Antibody recognition of a Pseudomonas tRNA-m1A22 methylase

The target was the tRNA-m1A22 methylase of Pseudomonas: MILQPNGGEQPLRLWLMEHDYRIVSEEVLRENRFDYEIIVAERTGPVKYTAEELYFGPLQMQARSPAFLLKWQRLLGKKQKTLNNFERAQKGVSEEKWQEVAQQIRWISALLA

The starting antibody Fv, its residues labelled VH or VL and numbered sequentially along each chain, was: VH: QVQLQESGPGLVKPSETLSLTCTVSGFSVSDYDLHWVRQAPGKGLEWLGVISKDGSTHYNTPFTSRLTISVDTSKNQFSLKLSSVTAADTAVYYCAREDTAYSLHWGQGTLVTVSS VL: EIVLTQSPDFQSVTPKEKVTITCRASQSIYAFLHWYQQKPDQSPKLLIKHAKRLASGIPSRFSGSGSGTDFTLTINSLEAEDAATYYCQQSLRYPLTFGQGTKLEIK

A model of the two together, with the target as the first chain:
């Protein structure tokens, strides 16, 4: 199965794990100033991935290609901007949503270290 | 009310294993990242490590070979073992819970002295 | 490892005065910085979380500012009970690290 989730990578990886699909290859591509991923998976039986592996891609984290690292450098900047906007906006931001973005910044920072 | 209380022997002999337990109330150990920090007498604070709610651990570099952090969900406790201790391991040991802003909520602290 | 350097190491201060303590990170930690107060024979107590957010129950004379590498803890109109050692701590990445501490004494 060859998949291109167009921004839904984490929910797709979660679905694959829940339905006994093993991720067998992953790639990050950049085209027209947009980063996207190709995920190849095979049904093999139960698999387990961590939350970070679902977020980044288990094989992407191991390979650390230049395209992958550049994608996450760009996203780190956007996530920090989002968090800064939450702190200035005093309405409509739940602590849960703040925590989600803050956790993503911590994960991406550790990835890029 | 969130509370953390360290317990264990106050005196440990050199080369032996320092073993501490943190008993918590007001929350479940399975829902939070849980830390150990120490402070040598008259010195600053030194982070030892964390056990995350998913069971993974991270240890500060000087301790990677000697430190084990574990959790006991049935007792609502988590623990520290530090092997092969020396006098340099004499300190007040704190357990701590990571809060939503990633700040720490500290236990009371327990002094452990390493001496013959 | 992210090193935090506090300034000053010590300060002797008259009550009612404004006190400023700085913390400098060796690399950007965005706003992932917290301030703690520690009195003798006590555990650290959270004052400021995430650079600027006053912790519950902390008097409004305490405030925090900064982002990136340069952070400041301010105590407006110092009280005698504020004599303590103050630590900054970064939470961006493991290992978590602390500043070396700033001891405030009352004249």
């Amino acid at each position: 199965m060859i998949l291109q989730p167009n921004g839904g990578e984490q929910p797709l990886r979660l679905w694959l794990m829940e339905h006994d699909y093993r991720i067998v290859s992953e790639e990050v591509l950049r085209e027209n100033r947009f980063d996207y991923e190709i995920i190849v998976a095979e049904r093999t039986g139960p698999v387990k991935y961590t939350a970070e592996e679902l977020y980044f891609g288990p094989l992407q984290m191991q390979a650390r290609s230049p395209a992958f690292l550049l994608k996450w450098q760009r996203l780190l900047g956007k996530k920090q901007k989002t968090l800064n906007n939450f702190e200035r906006a005093q309405k409509g931001v739940s602590e849960e949503k703040w925590q989600e973005v803050a956790q993503q910044i911590r994960w991406i920072s550790a990835l890029l270290a | 009310q969130v509370q953390l209380q360290e317990s264990g022997p106050g005196l440990v002999k050199p080369s032996e294993t320092l073993s501490l337990t943190c008993t918590v109330s007001g929350f479940s150990v399975s829902d939070y990242d849980l830390h150990w920090v120490r402070q040598a007498p008259g010195k600053g604070l030194e982070w030892l490590g964390v056990i995350s709610k998913d069971g993974s651990t991270h240890y500060n570099t000087p301790f990677t070979s000697r430190l084990t952090i574990s959790v006991d969900t049935s007792k609502n406790q988590f623990s520290l073992k530090l092997s092969s201790v020396t006098a340099a391991d004499t300190a007040v040991y704190y357990c701590a819970r990571e809060d939503t802003a990633y700040s720490l909520h500290w236990g009371q602290g327990t002094l452990v002295t390493v001496s013959s | 490892e992210i090193v935090l350097t506090q300034s000053p190491d010590f300060q002797s201060v008259t009550p009612k005065e404004k006190v400023t303590i700085t913390c400098r990170a060796s690399q950007s930690i965005y706003a992932f910085l917290h301030w703690y107060q520690q009195k003798p024979d006590q555990s650290p107590k959270l004052l400021i979380k995430h650079a600027k957010r006053l912790a519950s129950g902390i008097p409004s004379r305490f405030s925090g500012s900064g982002s990136g590498t340069d952070f400041t803890l301010t105590i407006n109109s110092l009280e005698a009970e504020d004599a303590a050692t103050y630590y900054c701590q970064q939470s961006l990445r493991y290992p978590l690290t602390f500043g070396q501490g700033t001891k405030l004494e009352i004249k």

All structures and outcomes described here were computed from predicted interfaces, and none was measured.

The first candidate combined VH T100→K, VH Y102→L and VL S91→Q. VH T100 had hydrogen-bonded to target E95, VH Y102 to target Q99 and Q103, and the VL S91 backbone to target R106. This variant was predicted to bind more weakly than the starting design. The bond to R106 survived, but the side-chain bonds to target E95, Q99 and Q103 disappeared, which probably contributed.

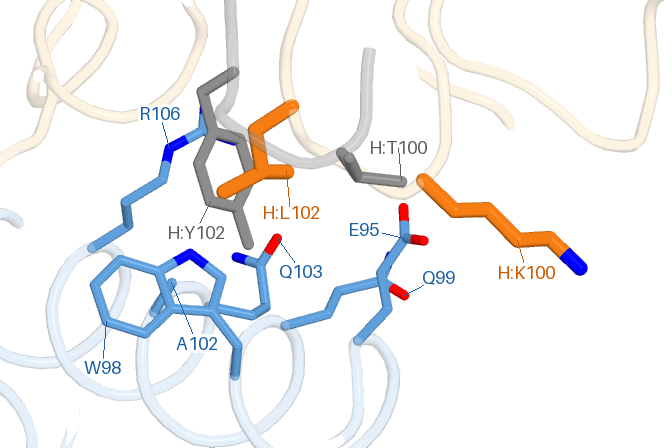
VH Y102→L and VH T100→K near target E95, Q99 and Q103, with old side chains gray, new ones orange and target residues blue. Throughout, dashed lines are the polar contacts of just the one model drawn; the discussion ignores those that don't recur across predictions.

Next, VH Y102→D accompanied VL L92→Y, which replaced a leucine lying against target R106 and S109. Predicted affinity fell sharply. No reliable pose emerged, though burying a carboxylate where an aromatic ring had packed would plausibly be costly.

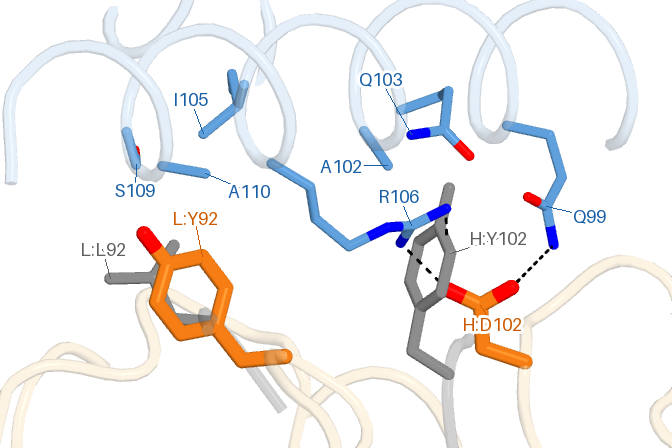
VH Y102→D and VL L92→Y near target Q103, R106 and S109.

VH H58→R, VH A101→L and VH Y102→M replaced a histidine without steady contacts, an alanine grazing target W98 and Q99, and the same CDR-H3 tyrosine. They left modelled binding about as it was. VH R58 formed a salt bridge with target E52, VH L101 met target W98, and VH M102 lay along target A102, Q103 and R106, perhaps offsetting the lost tyrosine hydrogen bonds.

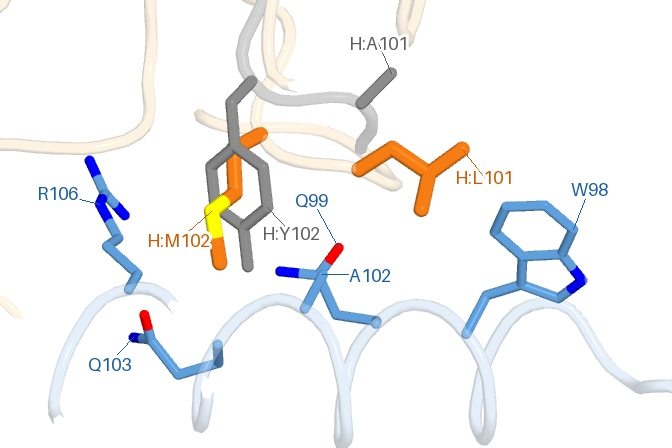
VH Y102→M and VH A101→L near target W98, A102 and R106.

VH Y102→E was tried with VL R53→E and VL R93→Y. VL R53 had paired with target E95, while VL R93 rested on target S109, A110 and A113. Incorporating these changes greatly reduced computed affinity. The pose was uncertain, but two new acids near a helix bearing target E95 and E96 may have been repelled.

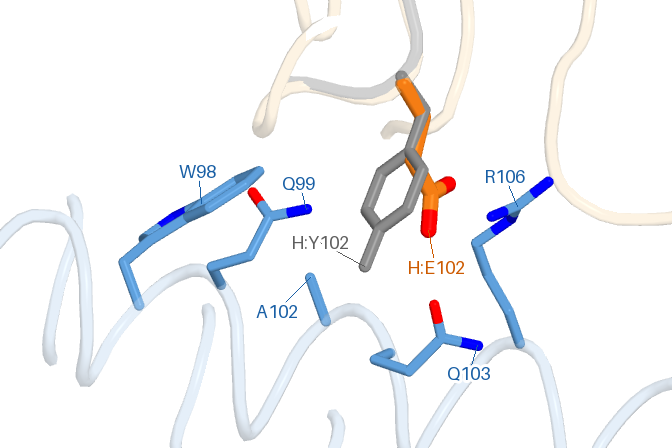
VH Y102→E, laid onto the earlier design's pose, near target Q99, Q103 and R106.

VH A101→L and VH Y102→M, at the positions facing target W98 through R106, were then tested by themselves. The expected binding was essentially unaltered. Both packed as they had alongside VH H58→R, so that arginine's salt bridge had apparently added little, as is common for exposed ion pairs.

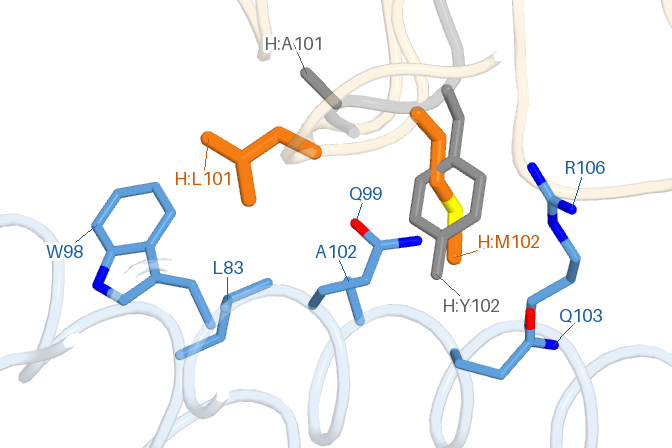
VH Y102→M and VH A101→L near target W98, Q103 and R106.

VL R53→N and VL R93→L removed the arginines that touched target E95 and the end of the target's last helix. The variant was a weaker predicted binder than the working design, still the original. VL N53 found no steady partner and VL L93 met target I105. The pose shifted, bringing VH D54 to target T50 and A51 but taking VL Y30 off target Q80 and I105; the gains apparently did not cover the losses.

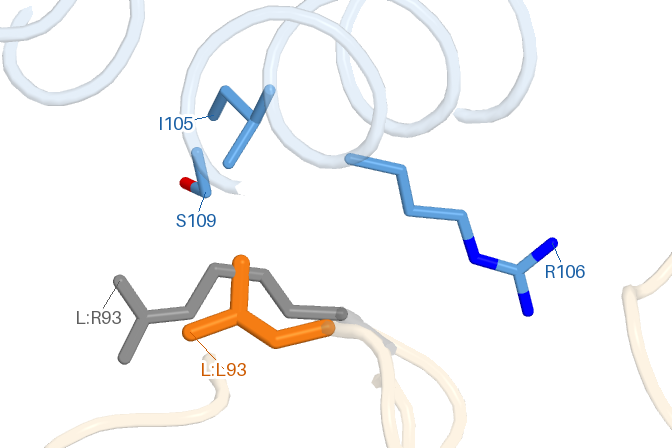
VL R93→L near target I105, R106 and S109, with the old binder laid onto the new pose.

VH S52→T and VL A31→S altered two residues lacking steady target contacts. Predicted affinity roughly matched that of the working design. VL S31 merely brushed target E87 and VH T52 remained unengaged, consistent with peripheral positions.

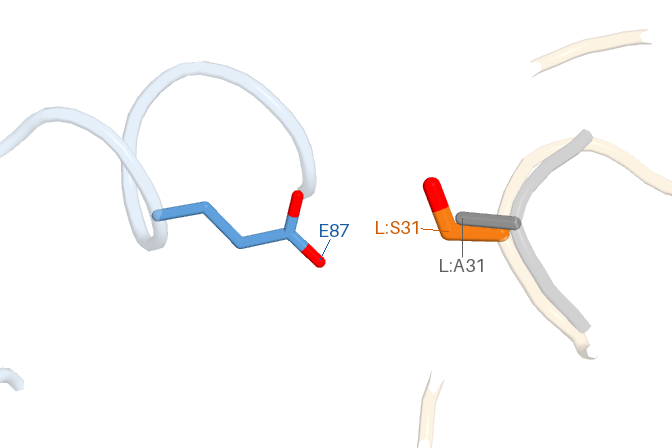
VL A31→S near target E87.

VH D99→N changed another unengaged residue, while VL F32→Y altered a ring set against target L83, A102, I105 and R106. Together they left computed binding much the same. VL Y32 hydrogen-bonded to the backbone of A102 but lost L83, possibly an even exchange.

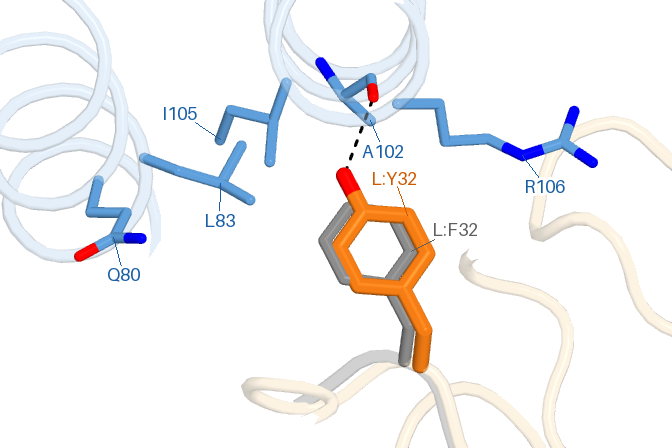
VL F32→Y near target L83, A102 and I105.

VL R53→V and VL S91→Y replaced the salt-bridge partner of target E95 and the serine whose backbone bound target R106. Incorporating them boosted predicted affinity, and this candidate became the working design. VL V53 had no steady contact, VL Y91 kept the backbone bond, and VL R93 gained a hydrogen bond to target S109. Yet the salt bridge from VH E98 to target R106 was among several losses, so the contacts did not readily explain the improvement.

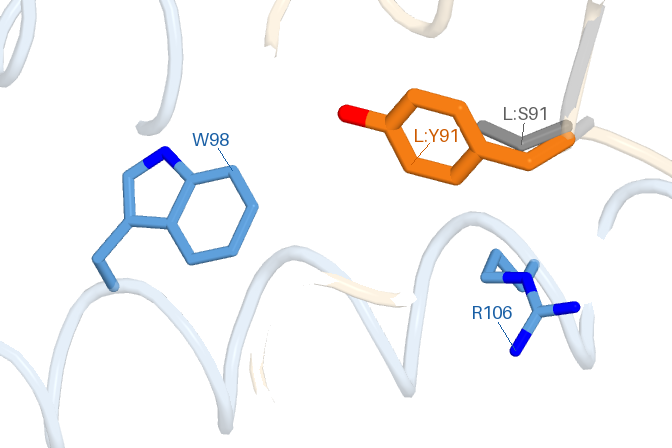
VL S91→Y near target W98 and R106.

On this background came VH D54→E, VH Y102→R and VL Y91→M. The aspartate had grazed target T50, the VH tyrosine had packed against target W98, Q99, Q103 and R106, and the VL tyrosine had held the backbone bond. Expected binding was greatly diminished. No dependable pose was found; an arginine placed beside target R106 may have been repelled.

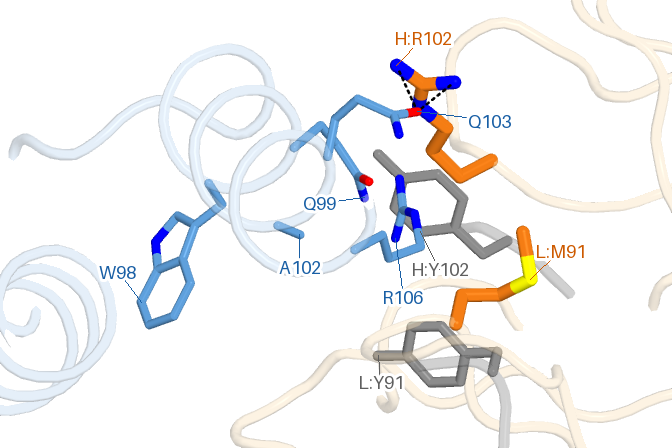
VH Y102→R and VL Y91→M near target W98, Q103 and R106.

VH A101→L and VH Y102→M then returned, with the alanine now unengaged and the tyrosine spanning target W98 to R106. The variant was predicted to be a weaker binder than the working design. VH L101 reached W98, but VH M102 touched only R106, suggesting that methionine replaced too little of the ring's packing in this setting.

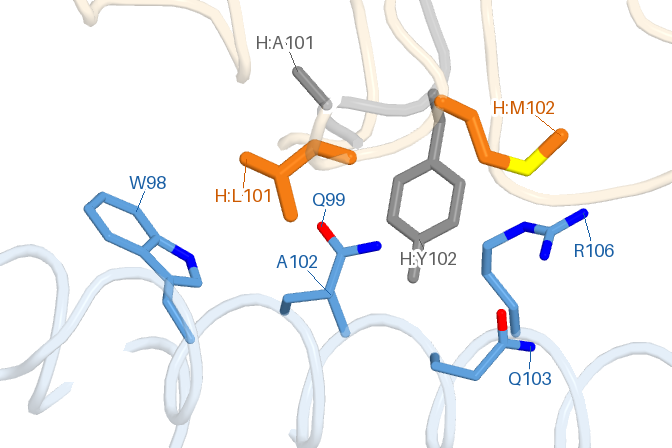
VH Y102→M and VH A101→L near target W98, Q99 and R106.

VH A101→L, VL A31→S and VL V53→E changed residues with little contact, only VL A31 grazing target E87. Computed affinity decreased. VL S31 hydrogen-bonded to E87 and VH L101 met target W98, but VH Y102 lost its packing against target W98 and Q99. Competition between these neighbours, or the unpaired charge of VL E53, may have been responsible.

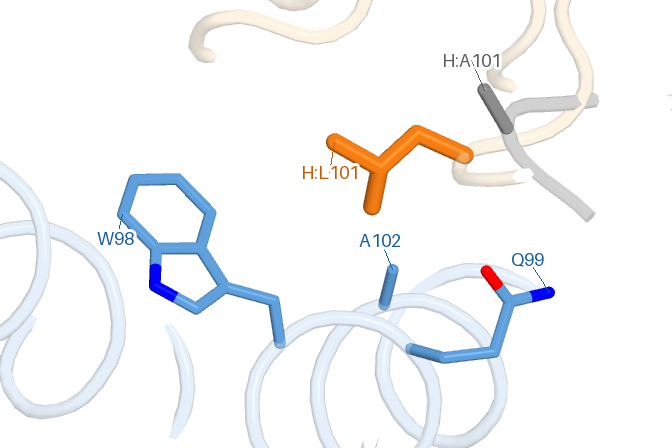
VH A101→L near target W98, Q99 and A102.

VH Y102→M was next combined with VL Y91→S and VL R93→I. Both tyrosines had contacted target R106, and the arginine had bonded to target S109 and lain against A110 and A113. The changes strengthened modelled binding and were carried forward. VH M102 covered target Q99, A102 and R106, VL S91 kept the backbone bond, and VL I93 made only glancing contact. The pose shifted, setting VH D54 and VH S56 against target T50, with VH D54 bonding to the backbone of target A51. This added patch may have helped, although a similar one had not sufficed with VL R53→N and VL R93→L.

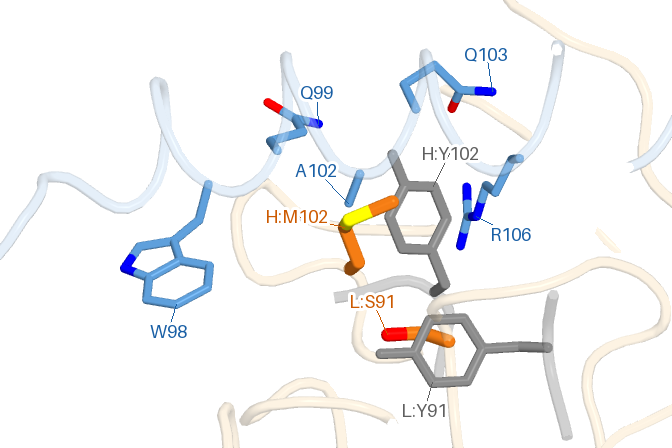
VH Y102→M and VL Y91→S near target Q99, A102 and R106.

In the new working design, VH A101→L replaced an alanine grazing target E95, and VL K52→S a lysine with no steady partner. Incorporating them scarcely altered predicted affinity. VH L101 packed against E95 while VH T100 lost its packing against target E95 and E96, so contact seemed merely redistributed.

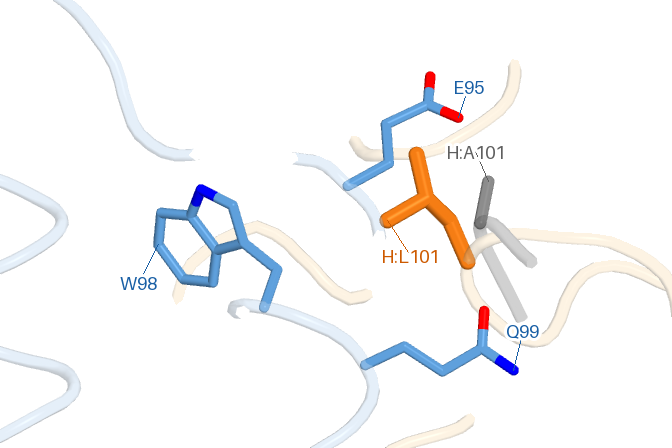
VH A101→L near target E95, W98 and Q99.

VH D54→P, VH E98→T and VL F32→G replaced, respectively, the partners of target T50 and A51, of target R106, and of target L83, W98 and A102. Expected binding was severely diminished. The proline kept the packing but lost the hydrogen bond, the threonine lost the salt bridge, and the glycine only skimmed W98. Any of these losses could have mattered.

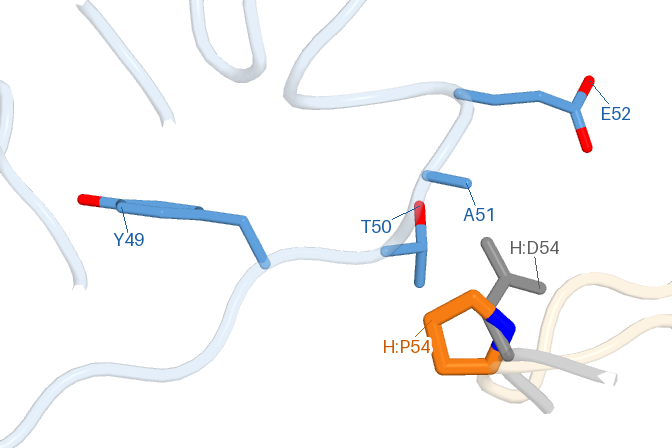
VH D54→P near target T50, A51 and E52.

VH A101→L and VL K52→S were also tried with VL I29→V; of the old residues, only the alanine had brushed the target, at E95. This variant was about equal to the working design in predicted binding. VH L101 again took over contact with E95 from VH T100, and the unengaged VL V29 appeared to add nothing.

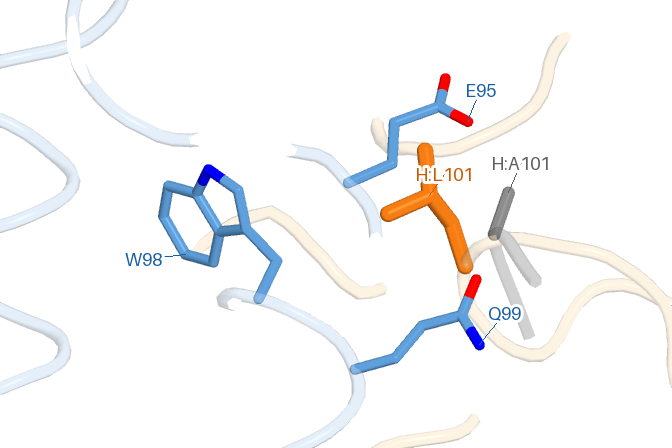
VH A101→L beside target E95, W98 and Q99.

The best design carried VH Y102→M, VL R53→V and VL R93→I, and was predicted, with a confidently modelled interface, to bind far better than the start: VH: QVQLQESGPGLVKPSETLSLTCTVSGFSVSDYDLHWVRQAPGKGLEWLGVISKDGSTHYNTPFTSRLTISVDTSKNQFSLKLSSVTAADTAVYYCAREDTAMSLHWGQGTLVTVSS VL: EIVLTQSPDFQSVTPKEKVTITCRASQSIYAFLHWYQQKPDQSPKLLIKHAKVLASGIPSRFSGSGSGTDFTLTINSLEAEDAATYYCQQSLIYPLTFGQGTKLEIK

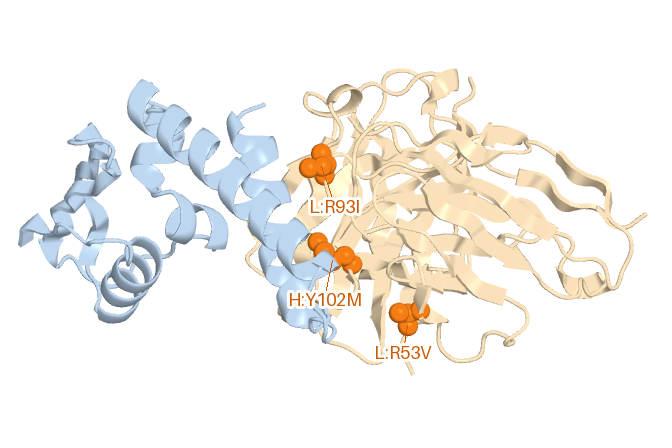
The final complex, with the target pale blue, the binder pale orange and side chains differing from the start as orange spheres.

The predictions favored a largely nonpolar surface against the target helix running from W98 to R106, supplied by VH M102, VL F32, VL H50, VL L92 and VL Y94, with VL Y30 covering target L83, N84 and E87 nearby. Polar partners surrounded it: the acid VH E98 and the VL S91 backbone held target R106, while VL K49 and VH T100 met target E95. In CDR-H2, the polar VH D54, VH S56 and VH H58 extended the interface to target T50 through E52.

Branched nonpolar residues at VL 53 and VL 93 were favored in combination with other changes, though neither made firm contact. VH 102 suited tyrosine or, depending on its surroundings, methionine. The predictions argued against a charge of either sign there, and against stripping away the VL F32 ring together with the acids at VH 54 and VH 98, although these changes were tested only in groups. Extra bulk at VH 101 added local contacts but never accompanied better predicted binding.